User: The target is glutathione transferase from Thoracicalcarea.

Target sequence: MGSVCSSRSSAPVEASPTTKMPSLKLVYFDGKGRGEPIRWILAAGGQAFEQEKFGFEEWPAKKPTTPYGSVPLLEVDGEPLCQTLAIARYAGTIGGLVSTDPFKNALGDEAADTMAELCSTFFSTMFEKDAEKKAADEKKLFEETMPKIFGLWESRMSTKFLTADKPIWQDVFLGHWLSRFAEINPQLIAKYPKLTALKDAVLQIDGVKKYLANPPTYSIPL

Starting nanobody, numbered sequentially: QVQLVESGGGLVQAGGSLRLSCAASGATSDALLFTWFRQAPGKEREFVAAVLFDDGFTTYLPSVKGRFTISRDNAKNTVYLQMSSLKPEDTAVYYCGGVENLLGFGSDFKFYWGQGTQVTVSS

Structure prediction before any mutation:
């Protein structure tokens, strides 16, 4: 008990590992969706990864093979890691996209969690079957919810990225989604110069820029 | 039962244009994704273009981007593939596929395929 607990993962704080970089495979739909921010974070951290991409028609056969019945899933040396933000945090950590200040990491997490909730609302709205409800939900999302959140972030930012002049993975996560929402409607972010600058700074991260220079073709356009 | 019927194929000279149609009957307003595939003799079926939702999110095979345009008319449950600047390598049977979300969740899809329409591009 004690030795197992003491190996606990109190994590070798000063270990300078000569460890082999993990073999990474991202399993997700053949689309951007919740997978793309993970791809950007891996790229920003200089991490090579393989992809298993599948269409909607393959999902019924894939779903029971996943631990929680969901994707994205990252295989780390064959071991599955699920949940978008858990994957993103791991990808960012191995890529050195973290702060040494625990509170700066927590502020990053607050922003990423908030964006993930916003994205869940976005996807729920896009899948809404009732045309009138969908239109009303879209209007509320783009005209009320997003401006409130973006306005708050704009008012709080004082550095090039969320918490510093160096990016953490949560900056890449936000930059990705800000870029996607700007594609839908550029006016969503046009009046937020700090958020626009954060998005642009993320697009200029060498790994992200290189990844986007050879954009993958997706059969699912979301 | 949903039925997908393609039309508009034919013989065309290189550089020419065709418009393919895919009419869906029996589909609900729930049709999530329409996809065009093509299959040339002796080759595997190849993705060409897709459109998601009624909001017009689209994606294309790189070799057809800028030459082909996918669109949909939700009132008619019809999807179109406008093909221009056609090349002999575009010769194939073109198939329309549809995906319907049965339960309003991303996990319960139903898939439909048409019988195809021949496109032949002569040099």
């Amino acid at each position: 008990m004690g030795s197992v607990c003491s190996s606990r993962s109190s994590a070798p704080v000063e270990a300078s590992p000569t460890t082999k970089m993990p073999s990474l495979k991202l399993v997700y739909f053949d689309g951007k969706g919740r997978g793309e921010p993970i791809r950007w974070i891996l790229a920003a951290g200089g991490q090579a990864f393989e992809q298993e991409k599948f269409g909607f028609e393959e999902w019924p056969a894939k779903k029971p093979t996943t631990p929680y019945g969901s994707v994205p899933l990252l295989e780390v040396d064959g071991e599955p890691l699920c949940q978008t933000l858990a994957i993103a945090r791991y990808a960012g950590t191995i890529g050195g996209l973290v702060s040494t200040d625990p509170f700066k990491n927590a502020l990053g997490d607050e922003a990423a969690d908030t964006m993930a909730e916003l994205c869940s609302t976005f996807f729920s709205t896009m899948f809404e079957k009732d045309a009138e409800k969908k239109a009303a939900d879209e209007k509320k999302l783009f005209e009320e919810t997003m401006p409130k959140i973006f306005g708050l972030w704009e008012s709080r930012m004082s550095t090039k990225f969320l918490t510093a002049d160096k990016p953490i993975w949560q900056d890449v996560f936000l930059g990705h989604w800000l870029s996607r929402f700007a594609e839908i409607n550029p006016q969503l972010i046009a009046k937020y110069p700090k958020l626009t600058a954060l998005k642009d700074a993320v697009l200029q991260i060498d790994g992200v820029k290189k990844y986007l220079a050879n954009p993958p073709t997706y059969s699912i356009p979301l | 039962q949903v039925q997908l019927v393609e039309s508009g194929g034919g013989l065309v000279q290189a550089g020419g244009s065709l418009r393919l149609s895919c009419a869906a009957s029996g589909a609900t307003s729930d049709a999530l994704l329409f996809t065009w595939f093509r299959q040339a003799p002796g080759k595997e079926r190849e993705f060409v273009a897709a459109v998601l939702f009624d909001d017009g999110f689209t994606t294309y095979l790189p070799s057809v981007k800028g030459r082909f345009t996918i669109s949909r008319d939700n009132a008619k449950n019809t999807v179109y593939l406008q093909m221009s600047s056609l090349k002999p390598e575009d010769t194939a049977v073109y198939y329309c596929g549809g995906v319907e979300n049965l339960l309003g969740f991303g996990s319960d899809f139903k898939f439909y395929w048409g019988q195809g329409t021949q496109v032949t591009v002569s040099s």

All structures and outcomes here are computed predictions, and real binding may differ.

What do T59I, F109I and F111K do to the nanobody?

Expert: Predicted binding is far weaker. Originally, T59 hydrogen-bonds to the backbone of target Y218, while F109 and F111 rest against target F56. The mutant cannot be placed reliably, so losing that bond and aromatic packing is only a plausible explanation.

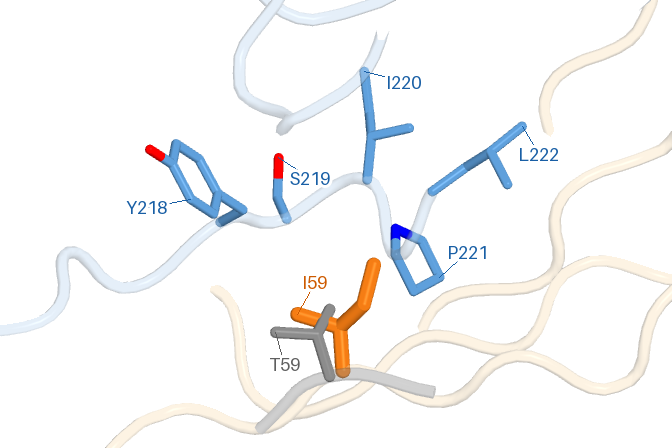
T59I overlaid on the starting pose near target Y218 and P221, with the old side chain gray, the new orange and target residues blue. In every panel, a dashed line is a polar contact in that particular model; some don't hold up in repeat predictions, and the text doesn't count them.

User: What about L32F, A50P and D54Y?

Expert: This mutant comes out far behind in the prediction. In the baseline, L32 touches target F127, A50 meets target P221, and D54 has no stable contact. The new pose is too uncertain for contacts to explain the result.

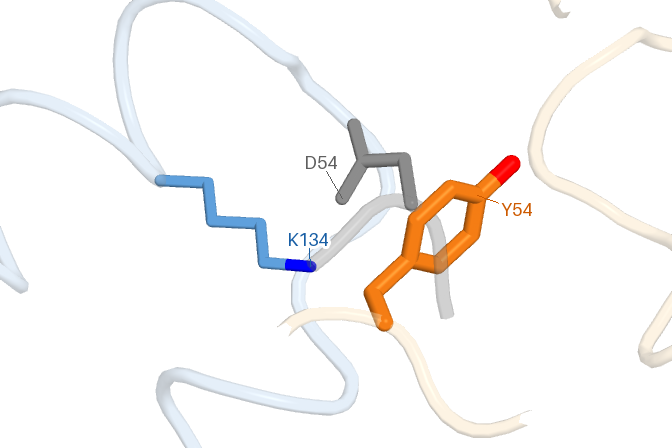
D54Y overlaid on the starting pose near target K134.

User: And L52V, T59M and F111Y?

Expert: Predicted affinity is much lower, so the starting design remains the baseline. No dependable pose emerges. Valine may fall short of target P221 and L222, which L52 reaches, and methionine lacks T59's hydrogen-bonding hydroxyl.

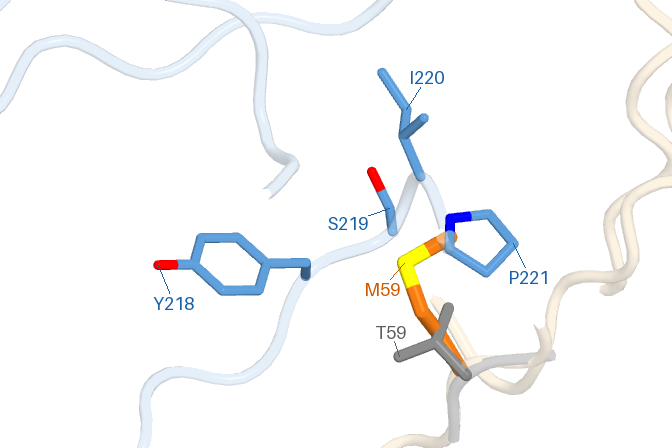
T59M overlaid on the starting pose beside target Y218 to P221.

User: How do G104Y and F105D fare?

Expert: Predicted binding is far stronger, and this mutant becomes the baseline. Neither CDR3 position holds a steady contact beforehand. In a shifted pose, Y104 lies against target G33, R34, F123, F127 and L222, and hydrogen-bonds with target Y28 and the P221 backbone. D105 meets target R34 and pairs backbones with target V71. Tyrosine probably fills space that glycine leaves empty, and an acid suits the nearby arginine, but their contributions cannot be separated.

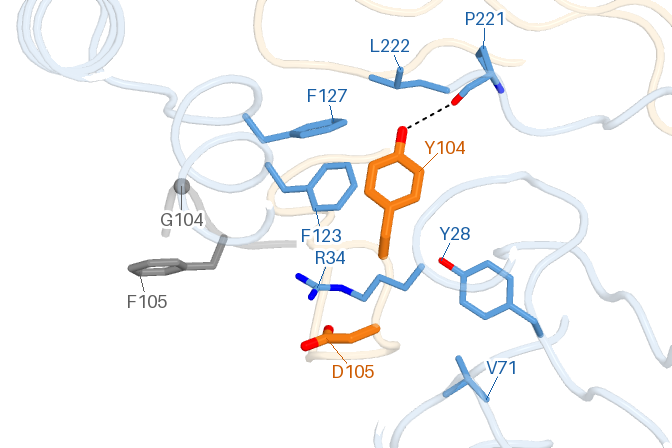
G104Y and F105D near target Y28, R34, V71 and F127, with the old binder overlaid on the new pose.

User: What happens with A50T, L52M and D105E?

Expert: The mutant comes out ahead in the prediction, and all three changes join the baseline. The pose shifts again. T50 keeps alanine's contact with target P221 and adds a hydrogen bond to the target S219 backbone. Flexible M52 retains target F127, P221 and L222 while also reaching F56. E105 trades the bond to target V71 for a salt bridge with R34, a hydrogen bond to Y28 and contact with F29, plausibly through its extra length.

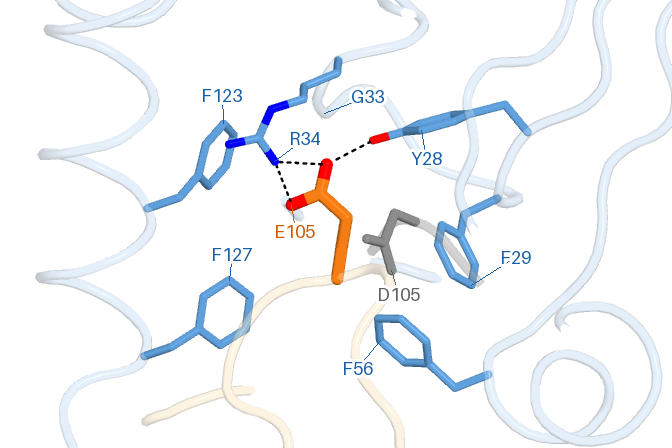
D105E near target Y28, F29 and R34, with the old binder overlaid on the new pose.

User: What of L32D and F57I?

Expert: Together they are predicted to be very damaging. D32 exchanges leucine's contact with target F127 for a salt bridge to K129. Where F57 covers target M126, P221 and L222, I57 only grazes P221. Binder F53 also loses target M126 and F127. The salt bridge apparently cannot repay the lost hydrophobic packing.

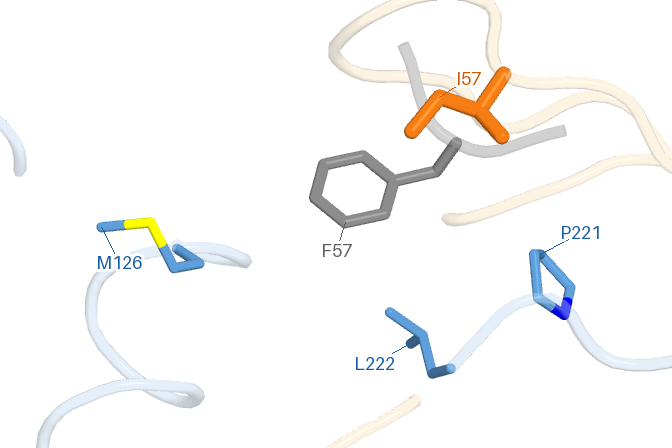
F57I beside target M126, P221 and L222.

User: How about F34W and S107L?

Expert: The pair is far inferior by the score. Binder position 34 has no steady target contact either way. L107 keeps the backbone bond to target W59 and adds packing there and on F29, but hydrogen bonds from E105 to target Y28 and G106 to target W59 disappear. Added bulk may disturb the loops, though the contacts do not clearly explain so large a drop.

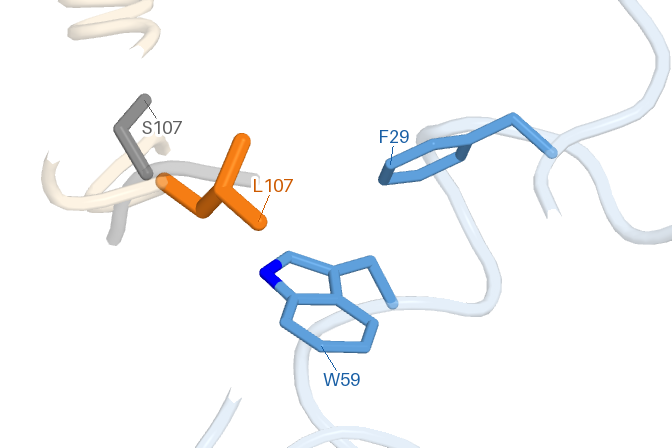
S107L beside target F29 and W59.

User: And L32A with L102R?

Expert: Predicted affinity is lower. A32 still touches target F127, but R102 gives up leucine's contacts with target F56 and F127 and finds no lasting partner. A charged side chain probably suits these rings poorly.

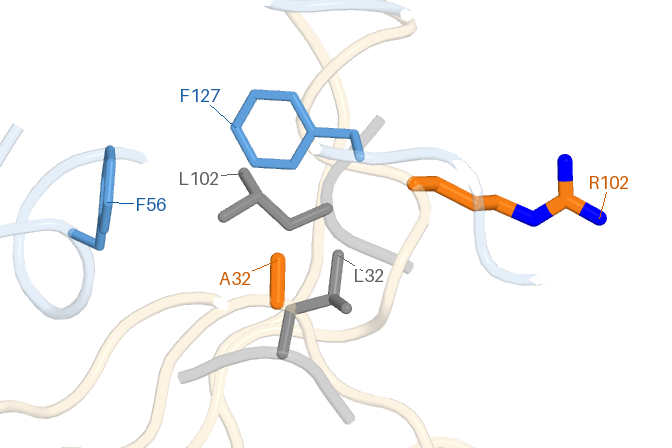
L102R and L32A near target F56 and F127.

User: What do L32D, T50A and E105D do?

Expert: They leave predicted binding much weaker. D32 gains a salt bridge to target K129, but A50 loses the bond to target S219. D105 merely brushes target R34 and V71, without glutamate's salt bridge or bond to Y28. Undoing these polar contacts likely outweighs the gain.

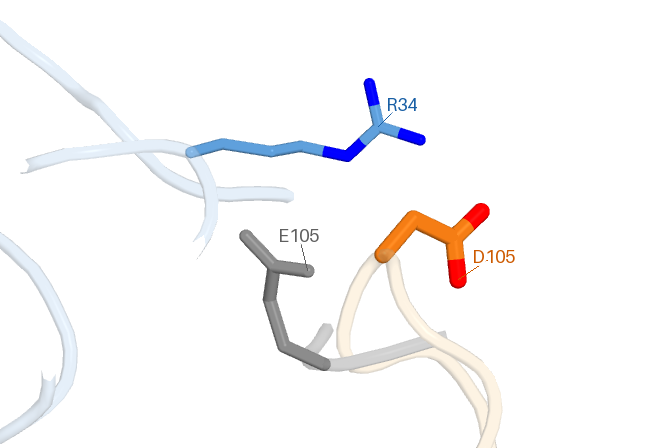
E105D near target R34, with the old binder overlaid on the new pose.

User: What about T58L and N101P?

Expert: In the prediction, this mutant falls far behind. Position 58 only skims target P221 before and after. P101 gains contact with target F127 and a backbone bond to K129, which N101 hardly reaches, but L32 loses target F127 and M52 loses target F56. Rigid proline may reshape CDR3 at its neighbors' expense.

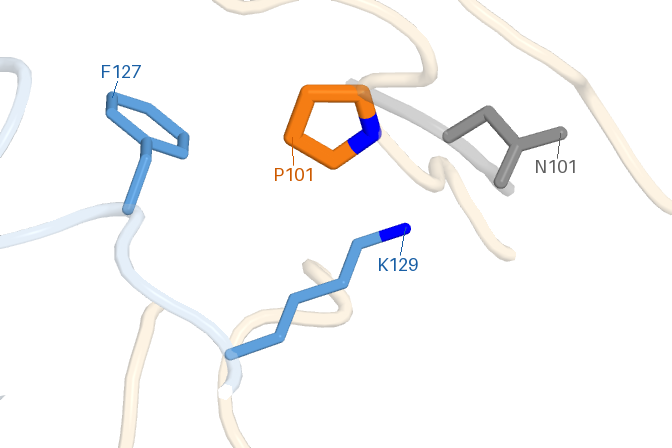
N101P beside target F127 and K129.

User: How do F53E and L102V compare with the baseline?

Expert: They are inferior by the score. F53 sits against target M126, F127 and L222, whereas E53 only grazes K134. The shorter V102 keeps target F127 but misses F56. Both changes thin the hydrophobic contact, a likely cause.

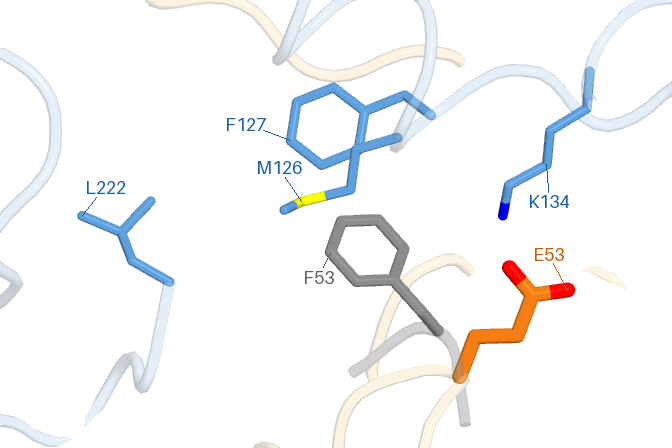
F53E near target M126, F127, K134 and L222.

User: And M52I, F53V and N101S?

Expert: Predicted binding is weaker. I52 loses methionine's reach to target F56, V53 leaves the target M126 patch, and S101 drops a marginal contact with target K129. Staying hydrophobic seems insufficient without the length or shape to reach.

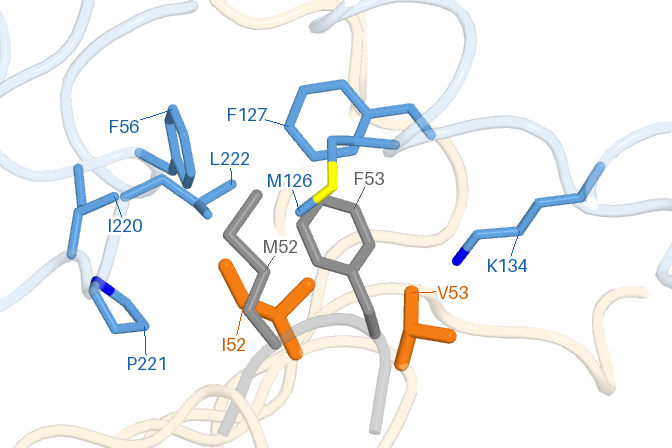
M52I and F53V near target F56, M126, F127 and L222.

User: What comes of L102I and S107A?

Expert: The combination is predicted to be damaging. A107 preserves the backbone bond to target W59. I102 retains target F127, but both it and binder M52 lose target F56. As with valine, branching next to the backbone may fit less well than leucine's shape.

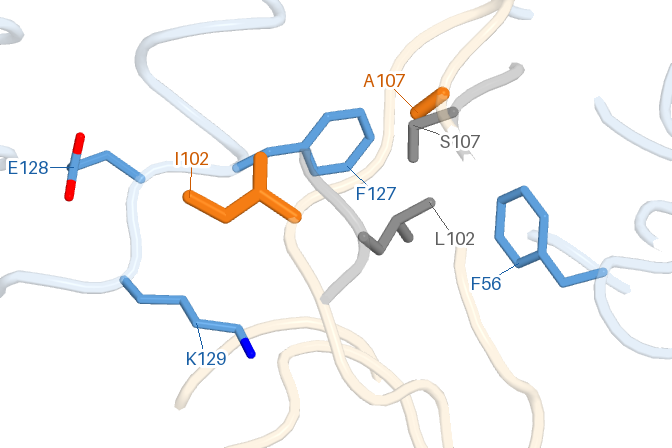
L102I and S107A with target F56, F127, E128 and K129.

User: What about L32T, F57V and E105M?

Expert: Predicted affinity is far lower. T32 loses target F127, and V57 keeps only target P221. Uncharged M105 cannot form the salt bridge to target R34 and scarcely meets Y28. Hydrophobic and polar losses probably add up.

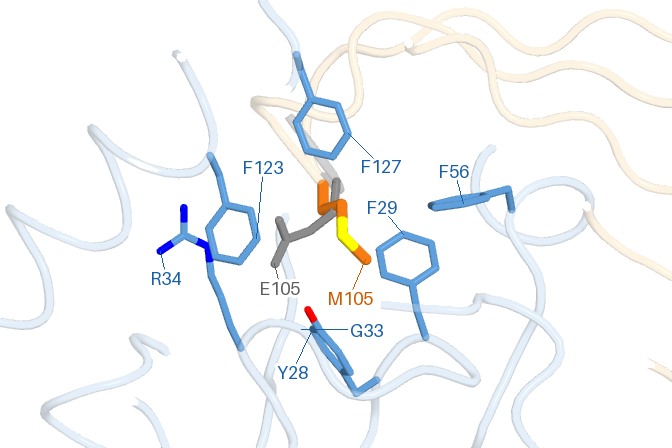
E105M near target Y28, F29 and R34.

User: And F57V, E105D and G106S?

Expert: This mutant comes out behind in the prediction. V57 again keeps only target P221. D105 bonds to target S120 in place of Y28 and R34, and S106 loses glycine's backbone bonds to target W59 and K63, perhaps because the loop needs glycine's flexibility. New packing by binder Y104 may offset some of the loss.

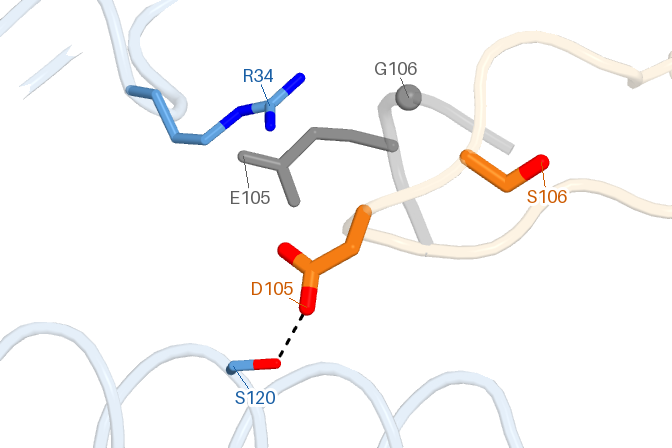
E105D and G106S near target R34 and S120, with the old binder overlaid on the new pose.

User: Which design is best overall?

Expert: The baseline carrying A50T, L52M, G104Y and F105E, whose predicted binding is far stronger than the starting design's.

Final sequence: QVQLVESGGGLVQAGGSLRLSCAASGATSDALLFTWFRQAPGKEREFVATVMFDDGFTTYLPSVKGRFTISRDNAKNTVYLQMSSLKPEDTAVYYCGGVENLLYEGSDFKFYWGQGTQVTVSS

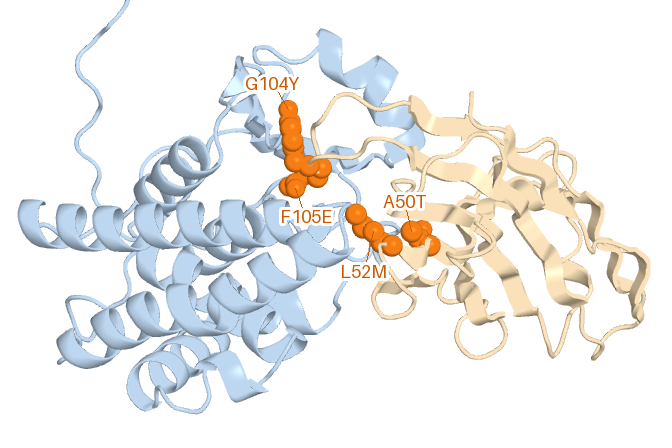
The final complex, with the target pale blue, the binder pale orange and side chains that differ from the start as orange spheres.

User: What does this target want from a binder?

Expert: The predictions favor broad hydrophobic coverage of target F56, M126, F127, P221 and L222. In the binder, that means leucine at 32 and 102, methionine at 52, and phenylalanine at 53, 57, 109 and 111.

They also favor well-placed polar groups: threonines at 50 and 59 for the backbone of target S219 and Y218, glutamate at 105 for target R34 and Y28, and small residues at 106 and 107 for backbone bonds to target W59. Y104 arrives with the largest gain, although its initial contacts are not steady in the final design.

Mutants tend to fall behind in the prediction when they shrink or charge the hydrophobic residues, shorten or neutralize E105, or introduce proline at 50 or 101. Every mutant combines changes, so these preferences for individual positions remain inferences.